Designing a nanobody against a Sulfolobaceae regulator

This site asks a binder to handle mixed chemistry: a helix bearing both acidic and basic side chains lies beside a short stretch of sheet and loops with hydrophobic and polar residues. Covering such a surface strips water from charged groups, which then need new partners. The target is a putative transcriptional regulator from Sulfolobaceae, and the binder is a nanobody.

Target sequence: MLYKLDEVIENKGWDTRKKILELLQSKEMTAYEISKILELNYSTVKYHLELLERVGLVTVKKDKRNRYLYKANNNIKILNLIDK

Starting nanobody: EVQLVESGGGVVQPGGSLRLSCAASGFTFDTNAMYWYRQAAGIERELIASITATGSALYVDSVKGRFTISRDNSENTMYLQMNSLRAEDTGLYYCAKLRDGALGLELLSDNPAYWGQGTLVTVSS

Predicted complex (target, then binder):
Amino acid sequence: MLYKLDEVIENKGWDTRKKILELLQSKEMTAYEISKILELNYSTVKYHLELLERVGLVTVKKDKRNRYLYKANNNIKILNLIDK
Amino acid sequence: EVQLVESGGGVVQPGGSLRLSCAASGFTFDTNAMYWYRQAAGIERELIASITATGSALYVDSVKGRFTISRDNSENTMYLQMNSLRAEDTGLYYCAKLRDGALGLELLSDNPAYWGQGTLVTVSS
Repeated sequence: MLYKLDEVIENKGWDTRKKILELLQSKEMTAYEISKILELNYSTVKYHLELLERVGLVTVKKDKRNRYLYKANNNIKILNLIDK
Repeated sequence: EVQLVESGGGVVQPGGSLRLSCAASGFTFDTNAMYWYRQAAGIERELIASITATGSALYVDSVKGRFTISRDNSENTMYLQMNSLRAEDTGLYYCAKLRDGALGLELLSDNPAYWGQGTLVTVSS
């Protein structure tokens, strides 16, 4: 089943996704940078980022070298999910 | 102005194939996740497939293995290849994107971001 926001928050791996979101609130990062900081496999980080992107919790932009930079959605505080 | 225009619908027999297109304009296509919905008569619109900016796809179980979502960022176009079509696939098919700043697939709201006009798919003997 495609993921709804509740499933992303309630599903397995929310602790990891929460760490990713907290990291991204401070600056934009590539998936590789996140994987190095959190000491997780790149494929694991990419999986979580793709889930977060599908429900709008992260947004994406390209830099001048066409690399994907991820950032936390500016409205994430509205959910009170990170504060908990 | 955001515009999404679906095309490629038609009438096919069970087991047949169709390829739907979604032409996008008015926003930065290659950094936006994109979505396909369908609506059968008398039923709420349902999300059936999504594709991230980087091209990663997810599907609902009822279409997994039969439908393929893809995108061509150089053409600002998303596609839905529909194989092994069944009568229950009949409906109006929409592409969609989230509003800037929206959360989920409008999961906090039942009013989706941007929709096209839809393209009709009829699977009948």

All structures and outcomes here are computed predictions, plausible but untested by measurement. Numbering is sequential along each chain, with no antibody scheme. Substitutions are always in the binder, and each variant is made from and compared with the running best.

1. Problem. In CDR1, Asp30 forms a salt bridge with target Lys62 and a backbone hydrogen bond to target Tyr68. What does D30Y do? Solution. The variant is predicted to bind worse and is set aside. It cannot be placed reliably, so the cause is uncertain, though a neutral tyrosine could not keep the salt bridge.

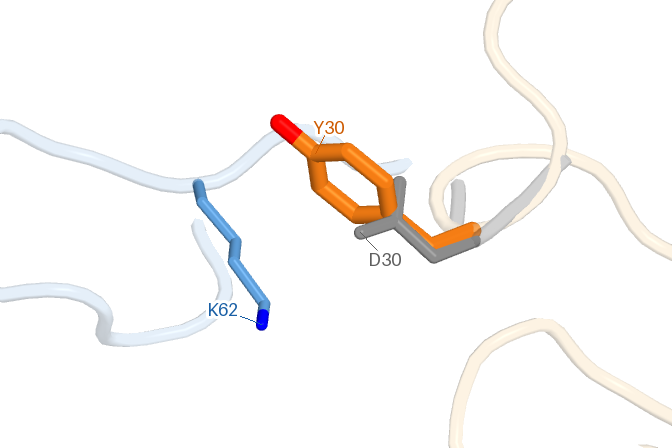
D30Y beside target Lys62, with the old side chain gray, the new one orange and target residues blue. In every panel, a dashed line is a polar contact in that particular model; the description keeps to bonds found in a majority of the models.

2. Problem. Ala33 in CDR1 rests against target Glu53, while Gly104 in CDR3 pairs backbone to backbone with target Val55. How do A33V and G104A fare together? Solution. Predicted binding is better, making this the running best. Both contacts persist, and Ala104 now also nestles against Val55. Binder Leu103 gains target Gly56 and Leu57, although binder Ala102 loses its hydrogen bond to target Asn73. The added carbons probably improve the fit, but neither substitution can be credited alone.

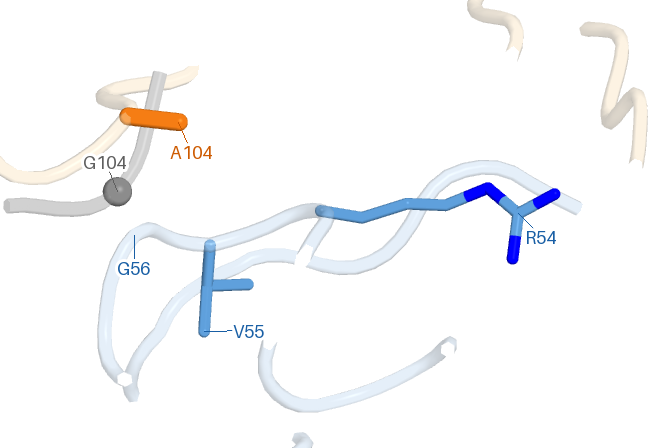
G104A with target Arg54, Val55 and Gly56.

3. Problem. Binder Val33 touches target Glu53, and Glu106 in CDR3 forms a salt bridge with target Lys4. What follows from V33L and E106A? Solution. The pair is predicted to bind worse and is dropped. Ala106 still touches Lys4, without the charge pairing. Leu33 shifts onto target Arg54, and binder Tyr35 and Gly101 lose hydrogen bonds to target Arg54 and Asn75, respectively. The longer leucine may displace its neighbours.

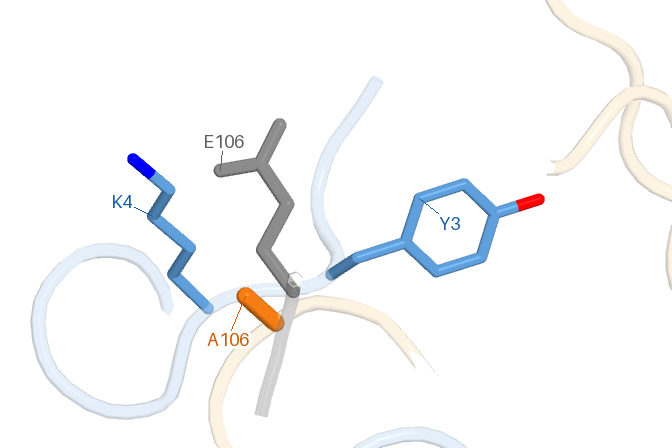
E106A with target Tyr3 and Lys4.

4. Problem. Ala57 in CDR2 grazes target Arg54, and binder Glu106 pairs with target Lys4. What about A57P with E106A? Solution. Predicted binding is about the same, so the running best stays. Pro57 makes a backbone hydrogen bond to Arg54, while Ala106 has no lasting contact. Either the salt bridge matters little or the changes cancel.

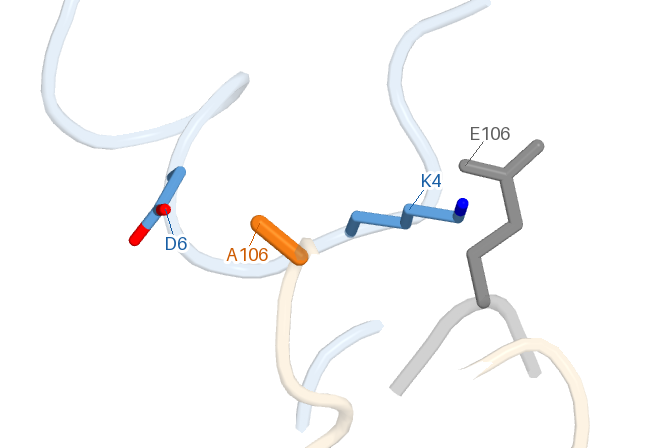
E106A near target Lys4 and Asp6, with the old binder laid onto the new pose.

5. Problem. In CDR2, Ala53 and Thr54 lie against target Tyr68, and the Ala53 backbone hydrogen-bonds to target Glu53. What do A53W and T54F do? Solution. The variant is predicted to bind far worse and is discarded. No dependable placement emerges, but two bulky rings may overcrowd this turn.

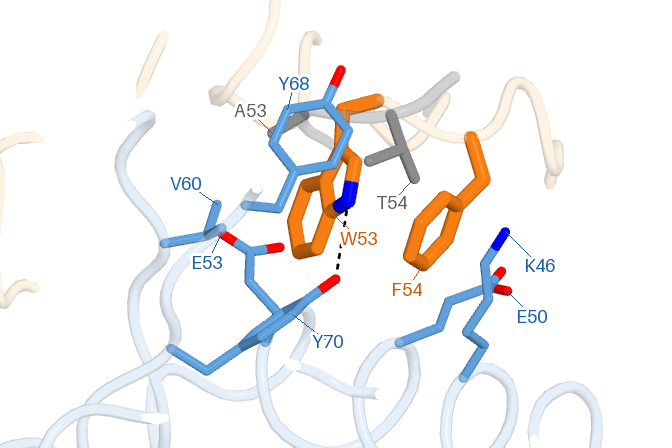
A53W and T54F among target Lys46, Glu50, Glu53, Val60, Tyr68 and Tyr70.

6. Problem. Binder Ala53 meets target Glu53 and Tyr68, while Ala102 in CDR3 brushes target Gly56 and Asn73. How does A53D with A102S compare? Solution. Predicted binding is far worse, and neither is kept. The pose is too uncertain to read, though aspartate could plausibly repel Glu53.

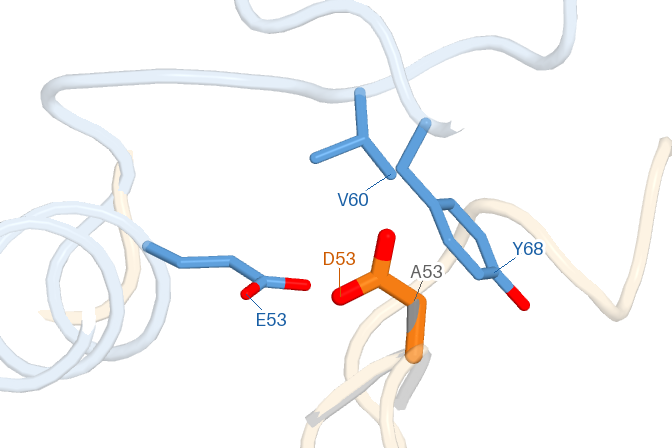
A53D near target Glu53, Val60 and Tyr68, with the variant laid onto the earlier design's pose.

7. Problem. Thr31 in CDR1 touches target Val60 and Lys61, and binder Ala53 meets target Glu53 and Tyr68. What comes of T31M and A53H? Solution. They are predicted to bind worse and are left behind. Both side chains reach more of the target, and His53 hydrogen-bonds to Glu53. However, binder Asp30 loses its salt bridge and binder Thr52 leaves Glu53, suggesting that the new contacts cost more useful ones.

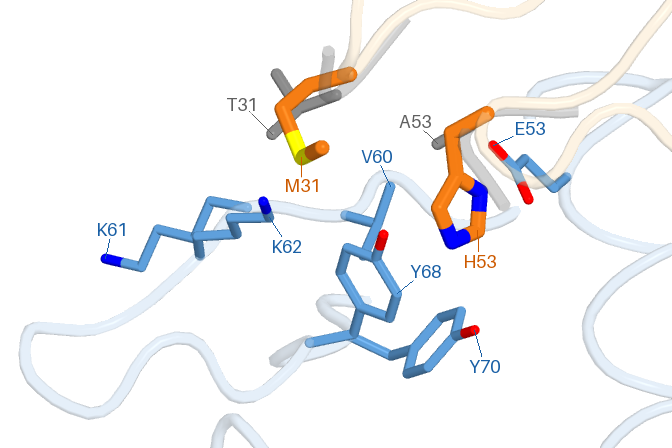
T31M and A53H with target Glu53, Val60, Lys61, Lys62, Tyr68 and Tyr70.

8. Problem. Binder Asp30 pairs with target Lys62 and bonds through its backbone to target Tyr68. What is the effect of D30E? Solution. Modelled binding is worse, so Asp30 stays. Glu30 only skims Lys62, and both bonds disappear. Since the charge is unchanged, side-chain length probably matters here.

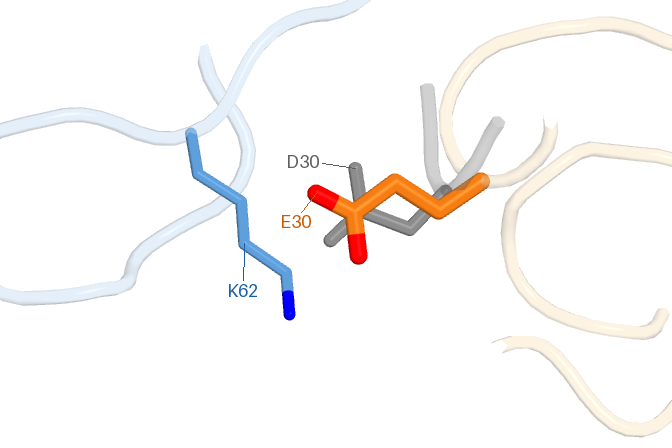
D30E beside target Lys62.

9. Problem. Leu58 in CDR2 contacts target Met1, Leu2 and Arg54, while binder Glu106 pairs with target Lys4. How do L58Y and E106L fare? Solution. Predicted binding is essentially unchanged, and the running best stands. Tyr58 lies against target Tyr3 and Arg54, and Leu106 has no stable partner. Elsewhere, hydrogen bonds form to target Tyr3 and Glu53 as others to Arg54 vanish, possibly an even trade.

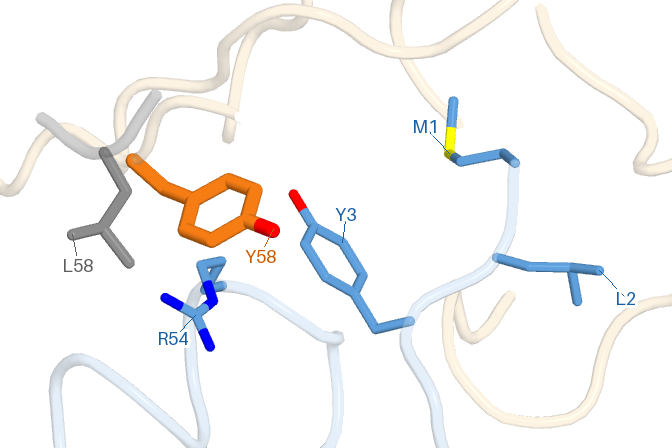
L58Y with target Met1, Leu2, Tyr3 and Arg54.

10. Problem. Ser50 in CDR2 hydrogen-bonds to target Arg54. What does S50D do? Solution. This variant is predicted to bind better and becomes the running best. Asp50 sits against Arg54, forms a salt bridge with it and hydrogen-bonds to target Tyr3. The gain belongs to this one substitution, probably because a carboxylate complements both the arginine's charge and the tyrosine's hydroxyl.

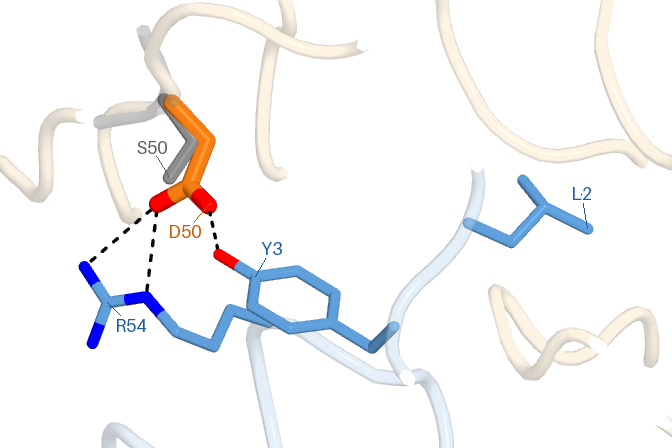
S50D with target Leu2, Tyr3 and Arg54.

11. Problem. Binder Ala57 grazes target Arg54, and Pro112 in CDR3 touches target Leu2. What happens with A57P and P112Y? Solution. Predicted binding is better, and both enter the running best. Each position keeps its partner, so the contacts do not explain the gain. Tyrosine may cover Leu2 more fully, or proline may stiffen CDR2.

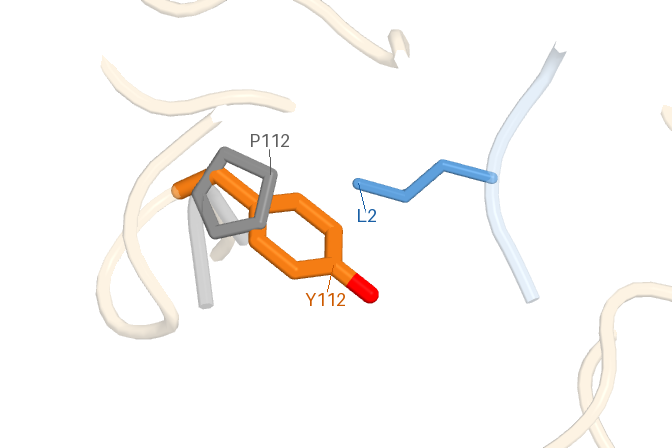
P112Y beside target Leu2.

12. Problem. Thr52 in CDR2 rests on target Glu50 and Glu53. Binder Ala104 pairs with the backbones of target Tyr3 and Val55. What do T52S and A104S do? Solution. The variant is predicted to bind far worse and is dropped. Ser52 makes only glancing contact, and Ser104 keeps Val55 but loses the Tyr3 bond. Removing threonine's methyl and adding polarity beside Val55 could both contribute.

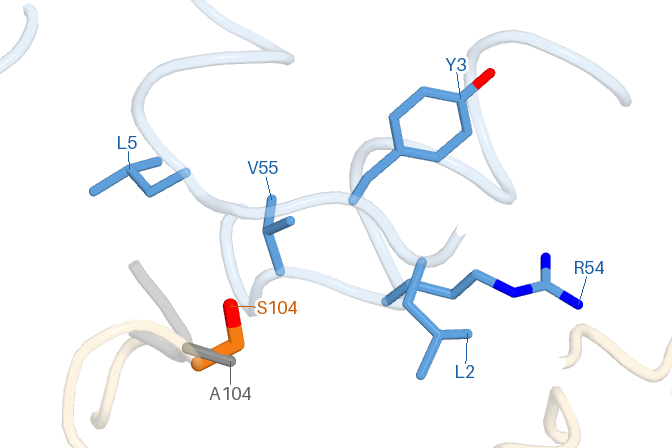
A104S among target Leu2, Tyr3, Leu5, Arg54 and Val55.

13. Problem. Binder Ala53 bonds through its backbone to target Glu53, and Leu98 in CDR3 brushes target Gly56. How does A53G with L98V compare? Solution. Far worse binding is predicted, so neither is retained. Gly53 loses the hydrogen bond, and Val98 makes no persistent contact. Glycine may loosen the turn, although the shorter valine could also alter CDR3.

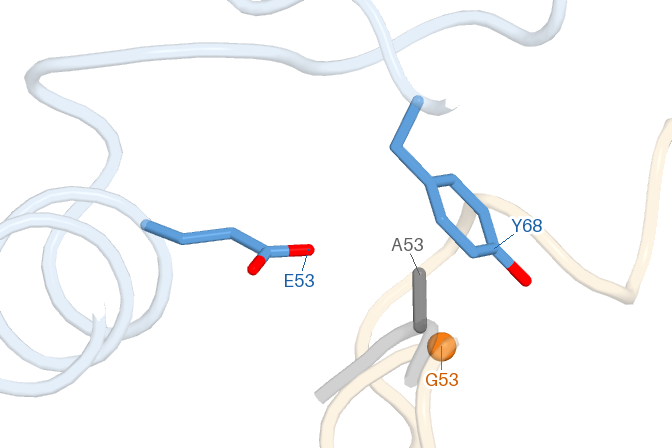
A53G with target Glu53 and Tyr68.

14. Problem. Binder Asp50 engages target Tyr3 and Arg54, while binder Thr52 touches target Glu50 and Glu53. What results from D50S and T52S? Solution. The pair is predicted to bind worse and is set aside. Ser50 retains only a hydrogen bond to Arg54, and Ser52 touches only Glu50. The lost salt bridge probably accounts for at least part of the decline.

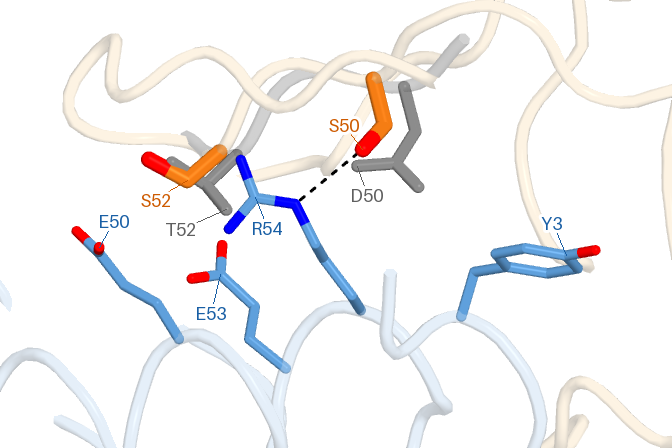
T52S and D50S with target Tyr3, Glu50, Glu53 and Arg54.

15. Problem. Binder Thr52 lies on target Glu50 and Glu53, and Ser56 in CDR2 hydrogen-bonds to target Glu50 and Arg54. What about T52R with S56N? Solution. Predicted binding is far worse, and the variant is discarded. Its position on the target is unresolved. Arginine may be too large despite the nearby acids, but asparagine's share is unknown.

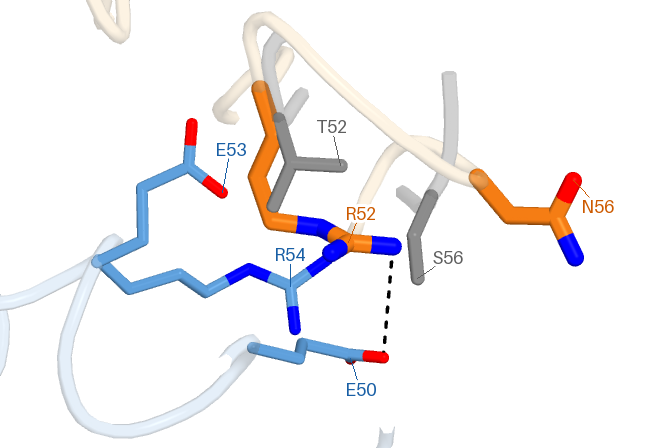
T52R and S56N with target Glu50, Glu53 and Arg54.

16. Problem. Binder Asp50 engages target Tyr3 and Arg54. Binder Glu106 now pairs with the Tyr3 backbone and touches target Lys4. How do D50S and E106A fare? Solution. They are predicted to bind worse and are not kept. Ser50 offers Arg54 just a hydrogen bond, Ala106 scarcely reaches Lys4, and both bonds to Tyr3 disappear. The result again suggests that the acid at position 50 matters, though E106A may contribute.

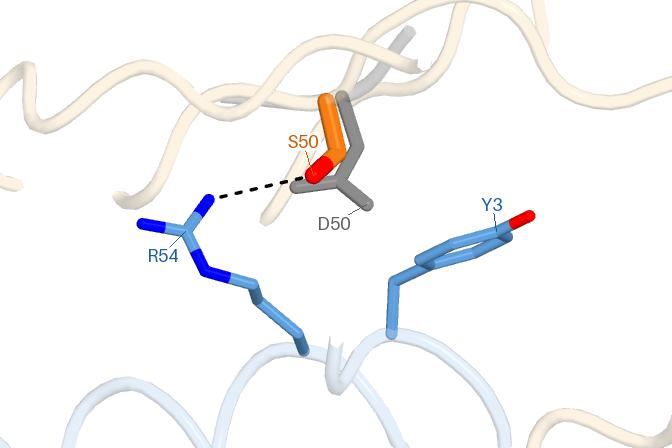
D50S with target Tyr3 and Arg54.

17. Problem. Binder Thr52 contacts target Glu50 and Glu53, and Leu105 in CDR3 sits among target Tyr3, Leu5 and Val55. What do T52S and L105F do? Solution. Modelled binding is far worse, leaving the running best in place. Ser52 loosens from the helix, while Phe105 exchanges Val55 for target Lys4. A flat ring may fit this patch less well than leucine, but the two effects cannot be separated.

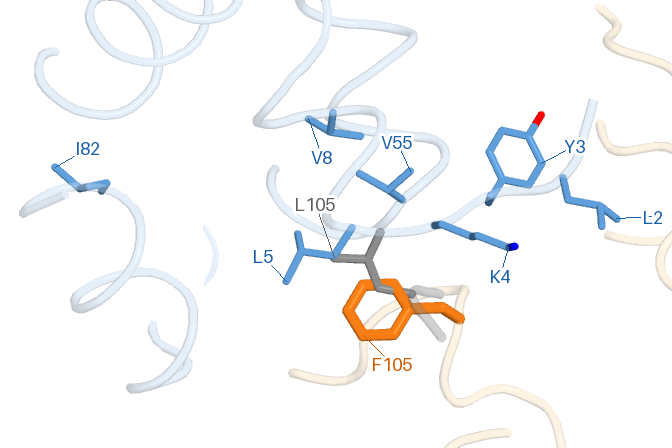
L105F with target residues including Tyr3, Lys4, Leu5 and Val55.

18. Problem. Binder Ser56 hydrogen-bonds to target Glu50 and, through its backbone, to target Arg54. What follows from S56I? Solution. The variant is predicted to bind worse, so serine stays. Ile56 keeps the backbone bond and touches Glu50 but has no hydroxyl to offer it. Covering a carboxylate with hydrocarbon is the likely cost.

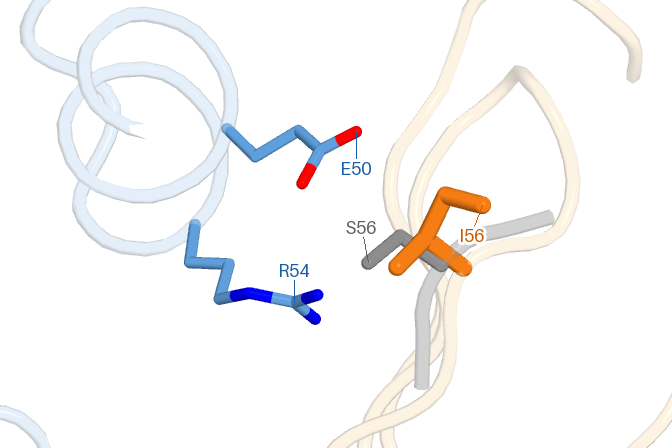
S56I with target Glu50 and Arg54.

19. Problem. In CDR3, Gly101 makes a backbone hydrogen bond to target Asn73, while Glu106 meets target Tyr3 and Lys4. How does G101K with E106R compare? Solution. Predicted binding is worse, and neither is adopted. Lys101 touches target Asn75 but loses the Asn73 bond, and Arg106 finds no lasting partner. Repulsion from Lys4 or the loss of glycine's flexibility may be responsible.

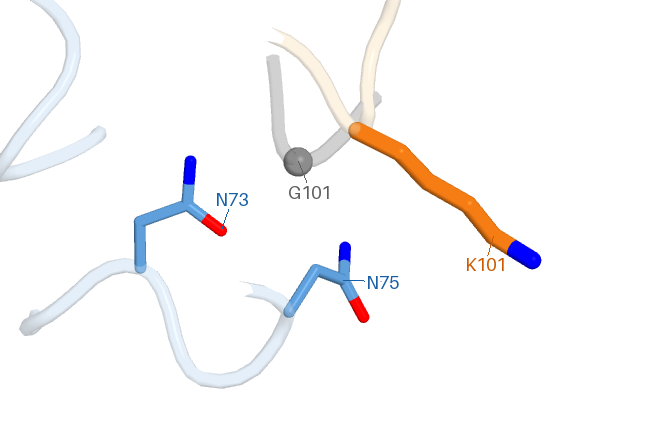
G101K with target Asn73 and Asn75.

The best design overall is variant 11, carrying A33V, S50D, A57P, G104A and P112Y. It is predicted to bind far better than the start, with moderate confidence in the modelled interface.

Final nanobody: EVQLVESGGGVVQPGGSLRLSCAASGFTFDTNVMYWYRQAAGIERELIADITATGSPLYVDSVKGRFTISRDNSENTMYLQMNSLRAEDTGLYYCAKLRDGALALELLSDNYAYWGQGTLVTVSS

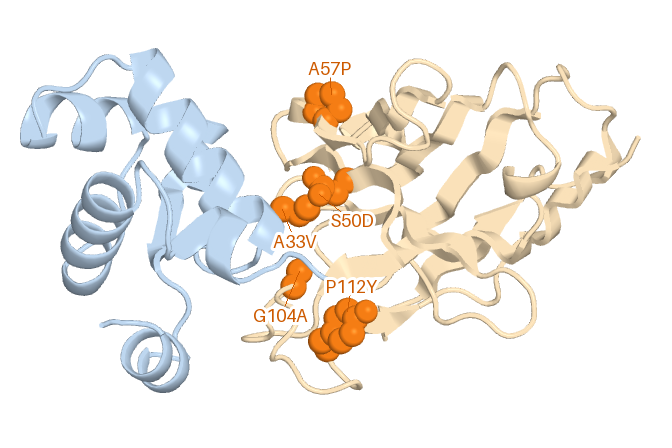
The whole final complex, with the target pale blue, the binder pale orange and side chains that differ from the start as orange spheres.

The predictions favor compact side chains against the target's charged helix. The clearest preferences come from single substitutions: binder Asp50 facing target Arg54 and Tyr3, binder Ser56 offering a hydroxyl to target Glu50 and, over on the sheet, the short acid of binder Asp30 meeting target Lys62. Paired substitutions also support Val33, Thr52 and Ala53 in the binder, around target Glu53.

In CDR3, the predictions favor backbone pairing with modest hydrophobic groups: Ala104 and Leu105 at target Tyr3 and Val55, and Leu103 at target Leu57 and Ile78. Binder Tyr112, against target Leu2, is favored together with Pro57. Binder positions 58 and 106 appear more tolerant, at least in some combinations.

The changes to avoid, judging mostly from paired substitutions, are bulk, negative charge or glycine at binder position 53, serine or arginine at 52, a hydrophobic residue at 56, and positive charges at 101 and 106 together. Extra contact is not expected to help when it displaces well-placed salt bridges and hydrogen bonds.